# Substitutions in a nanobody designed against an HPr-rel-A system PqqD family protein

The starting design is a nanobody that rests mainly on its CDR3 loop, with CDR1 alongside. Its target is an HPr-rel-A system PqqD family protein from Bacteroidota, possibly a single domain of it.

Starting nanobody: QVQLVESGGGLVQAGGSLRLSCAASGSISSRSTRGWYRQAPGKQRDFLAVITSGGSTSYADSVKGRFTISRDNAKNTAYLQMNSLKVEDTAVYYCAARHPFVDQPNYWGQGTQVTVSS

Target: MKINENLAISESGFLFNPSTGESFTVNPIGAEIIELMKEGKTEAEISEKIIKSYEVDIKTLQKDLHDFSEILRHHQLLDQYEETKN

Predicted starting complex, target first:
């Protein structure tokens, strides 16, 4: 997964896509996940790192993480899956 | 595709009651926070009520004691029970959902009109 290169991110977790004009703010867990995505981590790797601080089972975390990725993708904050596969 | 749809708005006499519903379709997280907002003509959208997945609630002072938020997770639906309605409650009412990893609502409904007549 890669964060879209056009994404504007503030220190407070404010995200802005200048191509679409869409914005939203992530909380500290969301910000940590975005940093892991910037490091090139997979959803599985991100899940393993977050599960210790997330008070639900791994299945729930994986669903929430997948939905979060789809939110980011819908706002054009991630590159498309097809663009990143070999 | 995720979609929030409000229903239950309409015209009501002052002192009356309405119950708004907000049905969600698609894959809204079961841990999402659900909320209600309203916007009167020429004003900014105002927060009214929020309910967490665990059932904890918070209300704006202007509606505390008159409005009650609830949710039915099995139906993926949130509700706003509005009692003792006043003319100043006239507005478009919006439901919203907030994903557990974001810090503000990220899904919005289209709104339903509530008009309170004297």

All structures and binding effects described here are computed predictions, not experimental findings. Numbering is sequential along each chain, without an antibody scheme.

The binder's F101 lies among target I29, I33, Y54, D64 and F68, while its backbone and that of D103 hydrogen-bond to the backbone of target N27 and T25, respectively. Each variant is made from the best design so far, the parent, and compared with it. Substituted residues always belong to the binder.

## R31→D/H99→N

R31 hydrogen-bonds to target Y54 and touches V56 and T60; H99 bonds to the target's D64 backbone and contacts D67, F68 and I71. The modelled interface after these substitutions is plausibly less stable. No reliable binding arrangement emerges, perhaps because aspartate brings negative charge toward an acidic helix and asparagine lacks histidine's ring.

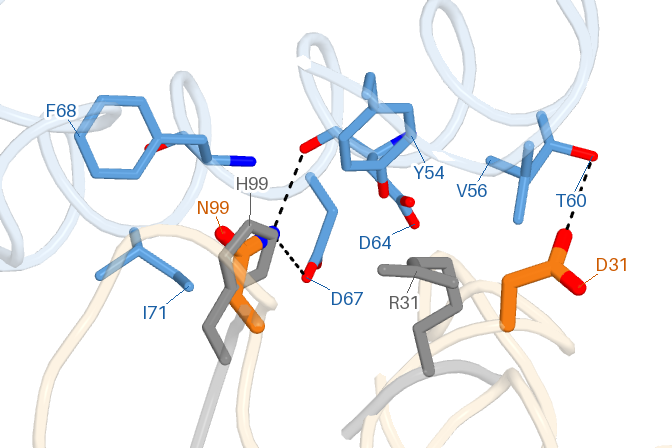
R31→D and H99→N near target Y54, D64 and F68, with old side chains gray, new ones orange and target residues blue. Here and below, any dashes link polar atoms that lie close in one sampled model; the text follows the consensus of the predictions, so the two can differ.

## V102→N/Y107→H

V102 rests against target F24 and F68; Y107 touches target I71 and hydrogen-bonds to D67. This variant is predicted to leave the binder far less able to bind. Its placement becomes uncertain, and a polar amide probably suits the two phenylalanines poorly, although Y107→H may contribute.

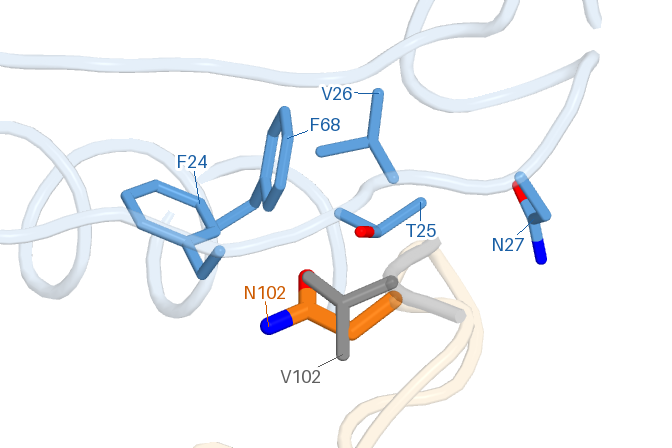
V102→N beside target F24 and F68.

## F101→W/V102→L

F101 occupies the largely hydrophobic pocket around target I29, I33 and F68, with V102 beside F24. Predicted affinity stands about level with the parent's, so the parent stays. W101 adds target G30, L61 and L65 but loses Y54, and L102 adds V26 and I71. Larger nonpolar residues apparently fit, without net benefit in this pairing.

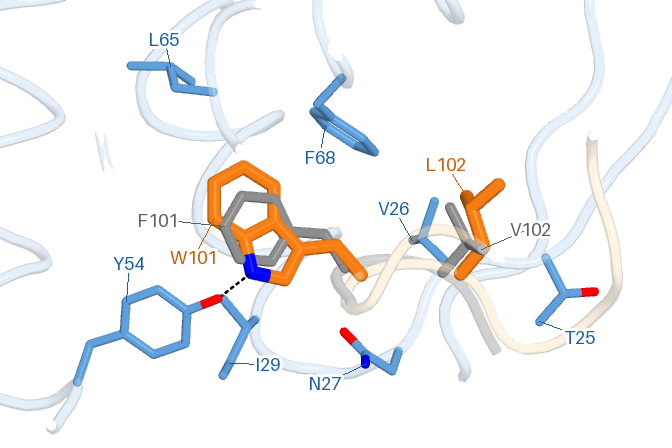
F101→W and V102→L near target V26, I29, L65 and F68.

## S27→G/F101→L

S27 only grazes target D67, whereas F101 sits in the pocket. In the model, the pair appears to compromise binding. The complex is not reliably placed; branched leucine may fill the pocket poorly, or glycine may loosen CDR1.

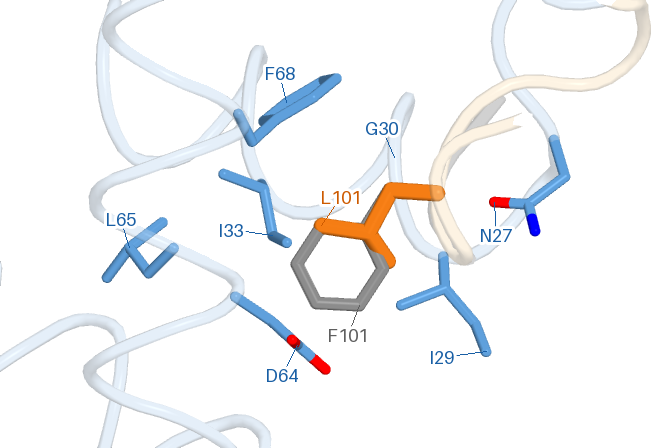
F101→L among target I29, I33 and F68.

## F101→P/Y107→E

F101 pairs its backbone with target N27, and Y107 bonds to target D67. The variant is expected to bind much less tightly than the parent. No dependable arrangement is found. Proline lacks a backbone NH and cannot reach far into the pocket, while glutamate could repel D67.

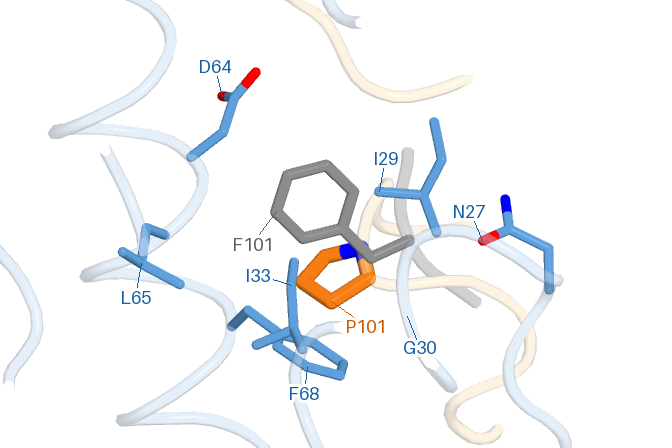
F101→P, overlaid on the parent's pose, near target N27, I33 and F68.

## F101→M/Y107→I

These substitutions replace the ring in the pocket and the ring against target I71. Adding them should make little difference to predicted binding, and the parent is retained. M101 keeps the N27 backbone bond and contacts target I29, I33, L65 and F68, suggesting that a flexible nonpolar chain can serve here. I107 makes no lasting contact and R31 loses its bond to target Y54, so neither original interaction seems essential.

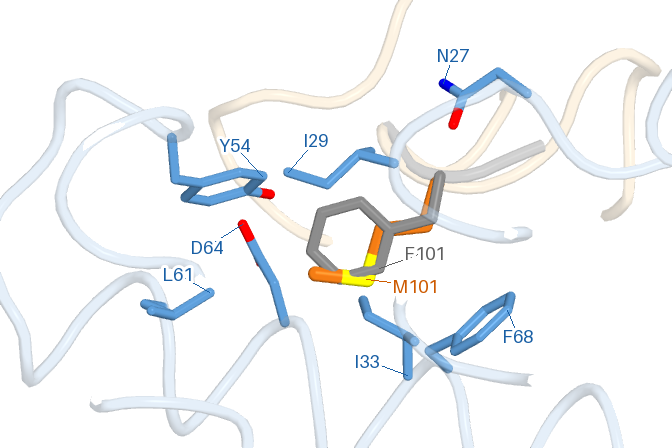
F101→M among target I29, I33 and F68.

## H99→K/V102→Y

H99 lies along the target helix from D64 to I71, and V102 meets target F24 and F68. The computed interface is plausibly much less stable after these substitutions. The binder has no trustworthy placement. Lysine may not reproduce histidine's flat packing despite the nearby acids, and tyrosine may crowd valine's site.

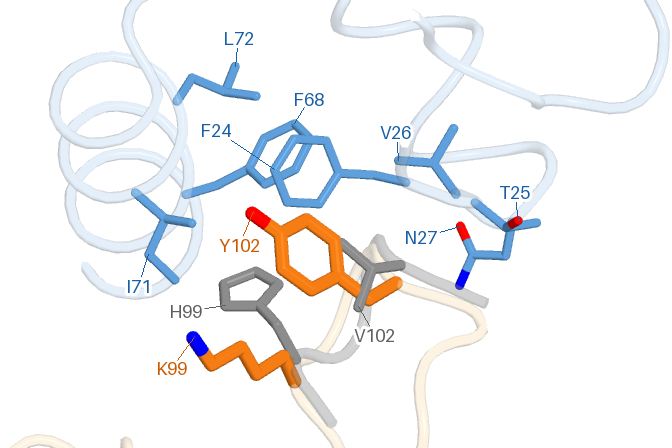
H99→K and V102→Y near target F24, F68 and I71.

## P100→V/F101→W

Both P100 and F101 hydrogen-bond through their backbones to target N27, with the F101 ring in the pocket. The variant is predicted to be better able to bind, and becomes the parent. Both backbone bonds persist, while W101 extends to target G30, L61 and L65 and hydrogen-bonds to Y54. In CDR1, R31 shifts from target V56 toward D64, and S29 loses its bond to D64. Since tryptophan brought no gain alongside V102→L, valine may help the loop seat the larger ring.

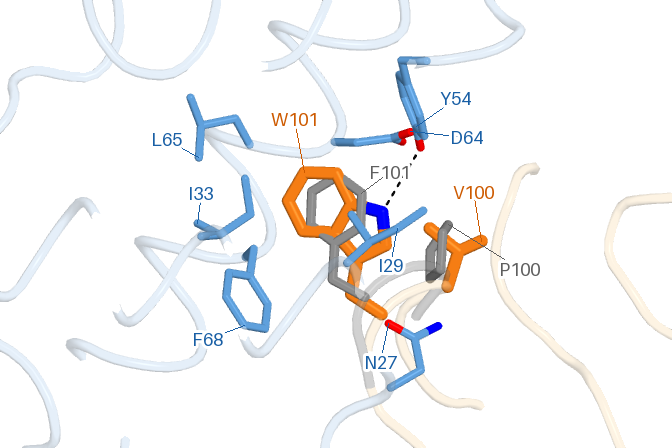
P100→V and F101→W near target N27, Y54, L65 and F68.

## W101→R/V102→Y

W101 fills the pocket, and V102 touches target F68. Predicted affinity falls far below the parent's. No reliable complex forms in the model, probably because arginine puts a charge among nonpolar side chains. Tyrosine at 102 again accompanies a large loss, though it is never tested alone.

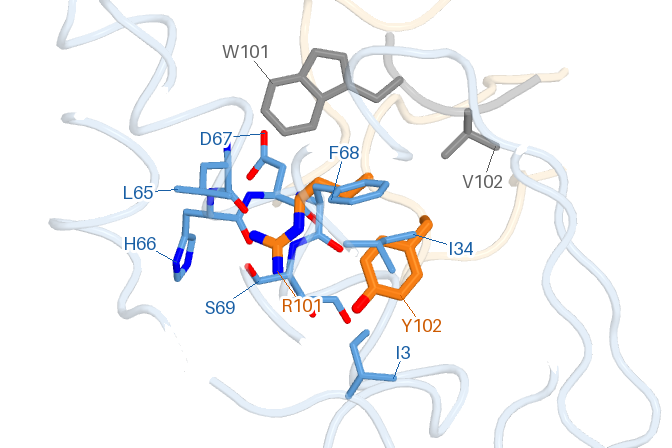
W101→R and V102→Y, overlaid on the parent's pose, with target L65, D67 and F68.

## V100→P/P105→F

V100 bonds through its backbone to target N27, and P105 touches target F24. According to the prediction, this pair appears to weaken binding. The restored proline keeps the backbone bond, but F105 finds no stable contact and R31 moves from target D64 back to V56. This fits a benefit from valine at 100, although losing the F24 contact could also matter.

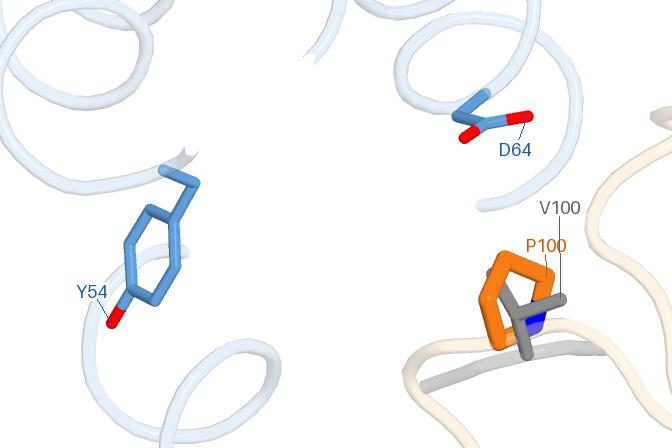
V100→P with target Y54 and D64.

## R31→I/Y107→E

R31 now forms a salt bridge with target D64 and bonds to Y54; Y107 touches target I71 and bonds to H75. The variant is expected to bind less tightly than the parent. Neither replacement holds a contact, and W101 loses target Y54. Isoleucine cannot pair with D64, which may explain part of the loss.

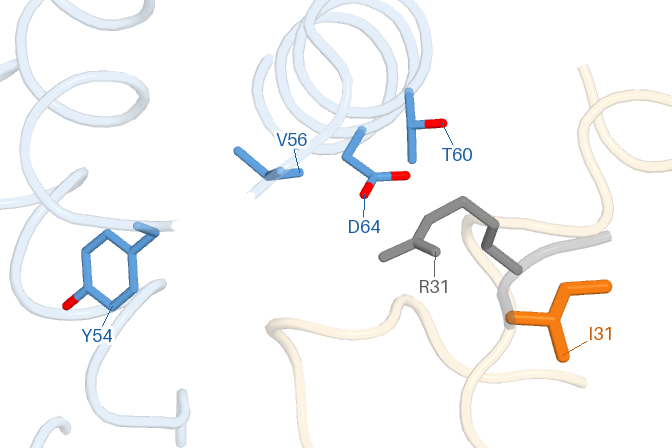
R31→I near target Y54, T60 and D64.

## S27→D/Y107→F

S27 lies against target D67 and I71, and Y107 meets target I71 and H75. Adding these substitutions should leave predicted binding about the same, and they are not kept. F107 retains I71 without the H75 bond, suggesting that the hydroxyl is dispensable. D27 approaches target D67 and E70, but the like charges carry no evident net cost.

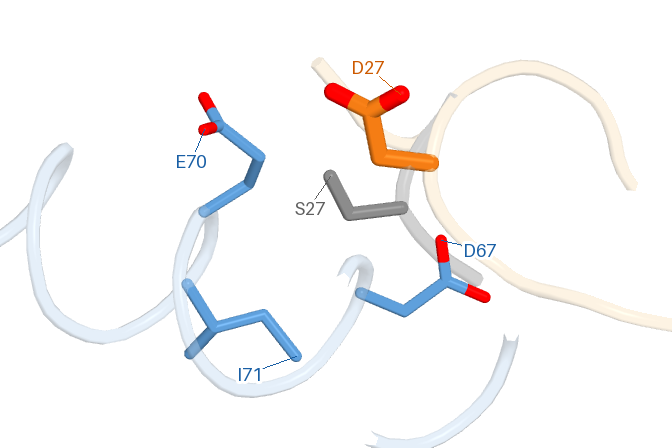
S27→D near target D67, E70 and I71.

## S29→A/P105→L

S29 just brushes target K63 and D67, and P105 touches target F24. The modelled interface is plausibly far less stable after this change. The binder's position becomes uncertain. Such light contacts do not explain the loss; altered loop shape is one possibility.

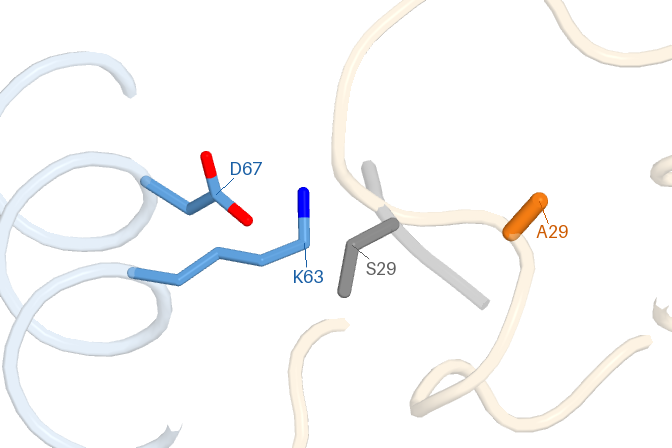
S29→A near target K63 and D67.

## S32→F/N106→L

Neither S32 nor N106 has a persistent target contact. The variant is predicted to bind better, and becomes the parent. F32 reaches target D67 and I71, and L106 reaches F24 and I71, so together they probably bury more nonpolar surface. S29 gains a bond to target D67 and H99 one to the F68 backbone, while R31 and W101 lose theirs to Y54.

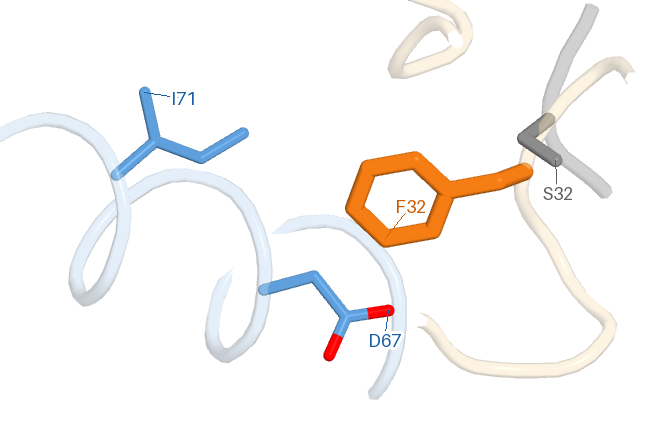
S32→F against target D67 and I71.

## R31→V/D103→E

R31 touches target T60 and K63 and pairs with D64; D103 bonds backbone to backbone with target T25. Expected affinity stands far below the parent's. E103 keeps that bond and adds target V26, whereas V31 touches only K63. The lost salt bridge is the likelier cause, consistent with the other replacements of R31.

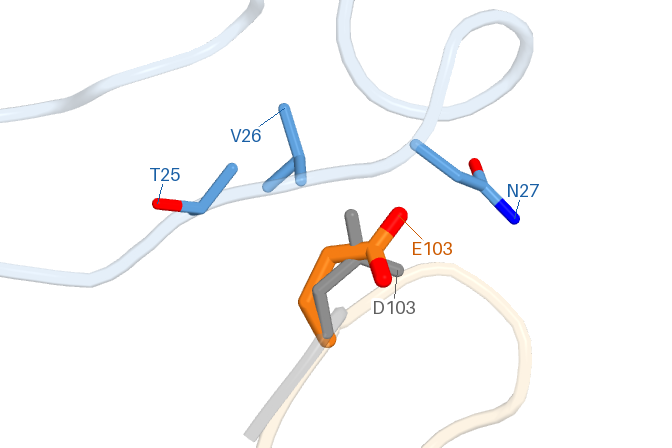
D103→E beside target T25, V26 and N27.

## Q104→T/P105→F

Q104 touches target F24 and bonds to the T25 backbone, while P105 now lacks a lasting contact. In the prediction, the pair appears to boost binding, and it is kept. T104 retains both interactions and adds a backbone-to-backbone bond with T25. F105 makes no steady contact, and S29 and F32 lose target D67. Threonine favors extended conformations and may improve strand pairing, perhaps helped by removal of the adjacent proline.

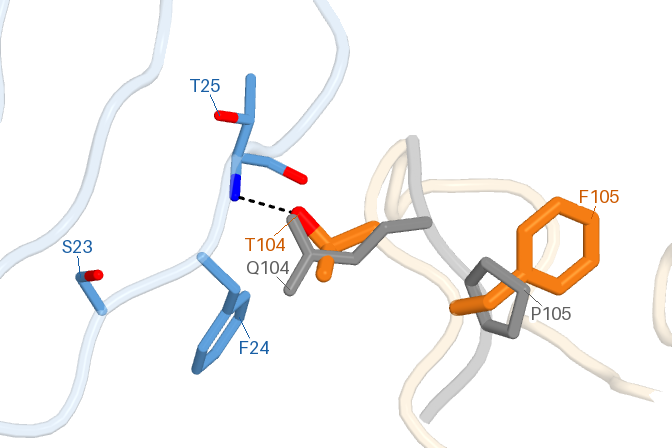
Q104→T and P105→F beside target S23, F24 and T25.

## The final design and the target's preferences

The best design carries S32→F/P100→V/F101→W/Q104→T/P105→F/N106→L. It is predicted to bind far better than the start, with a confidently modelled interface.

Final nanobody: QVQLVESGGGLVQAGGSLRLSCAASGSISSRFTRGWYRQAPGKQRDFLAVITSGGSTSYADSVKGRFTISRDNAKNTAYLQMNSLKVEDTAVYYCAARHVWVDTFLYWGQGTQVTVSS

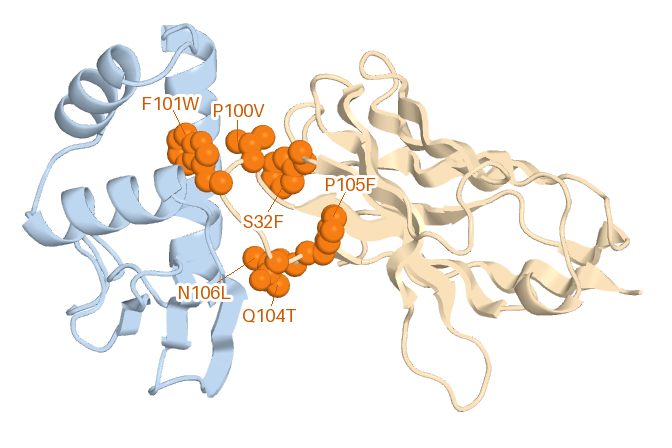
The final complex, with the target pale blue, the binder pale orange and side chains differing from the start as orange spheres.

The predictions favor a CDR3 whose backbone pairs with target T25 and N27, with valine at 100, aspartate at 103 and threonine at 104. Binder position 101 needs a large, mainly nonpolar side chain for the pocket of target I29, I33, L61, L65 and F68. Tryptophan features in the best design, and phenylalanine and methionine also serve. Valine or leucine at 102, phenylalanine at 32 and leucine at 106 suit the surface of target F24, F68 and I71. Along the acidic helix, the predictions favor retaining H99 and the R31 salt bridge to target D64.

Because substitutions come in pairs, individual blame remains uncertain. Even so, the predictions argue against proline, arginine or leucine at 101, asparagine or tyrosine at 102, glutamate at 107, and replacing R31 or H99.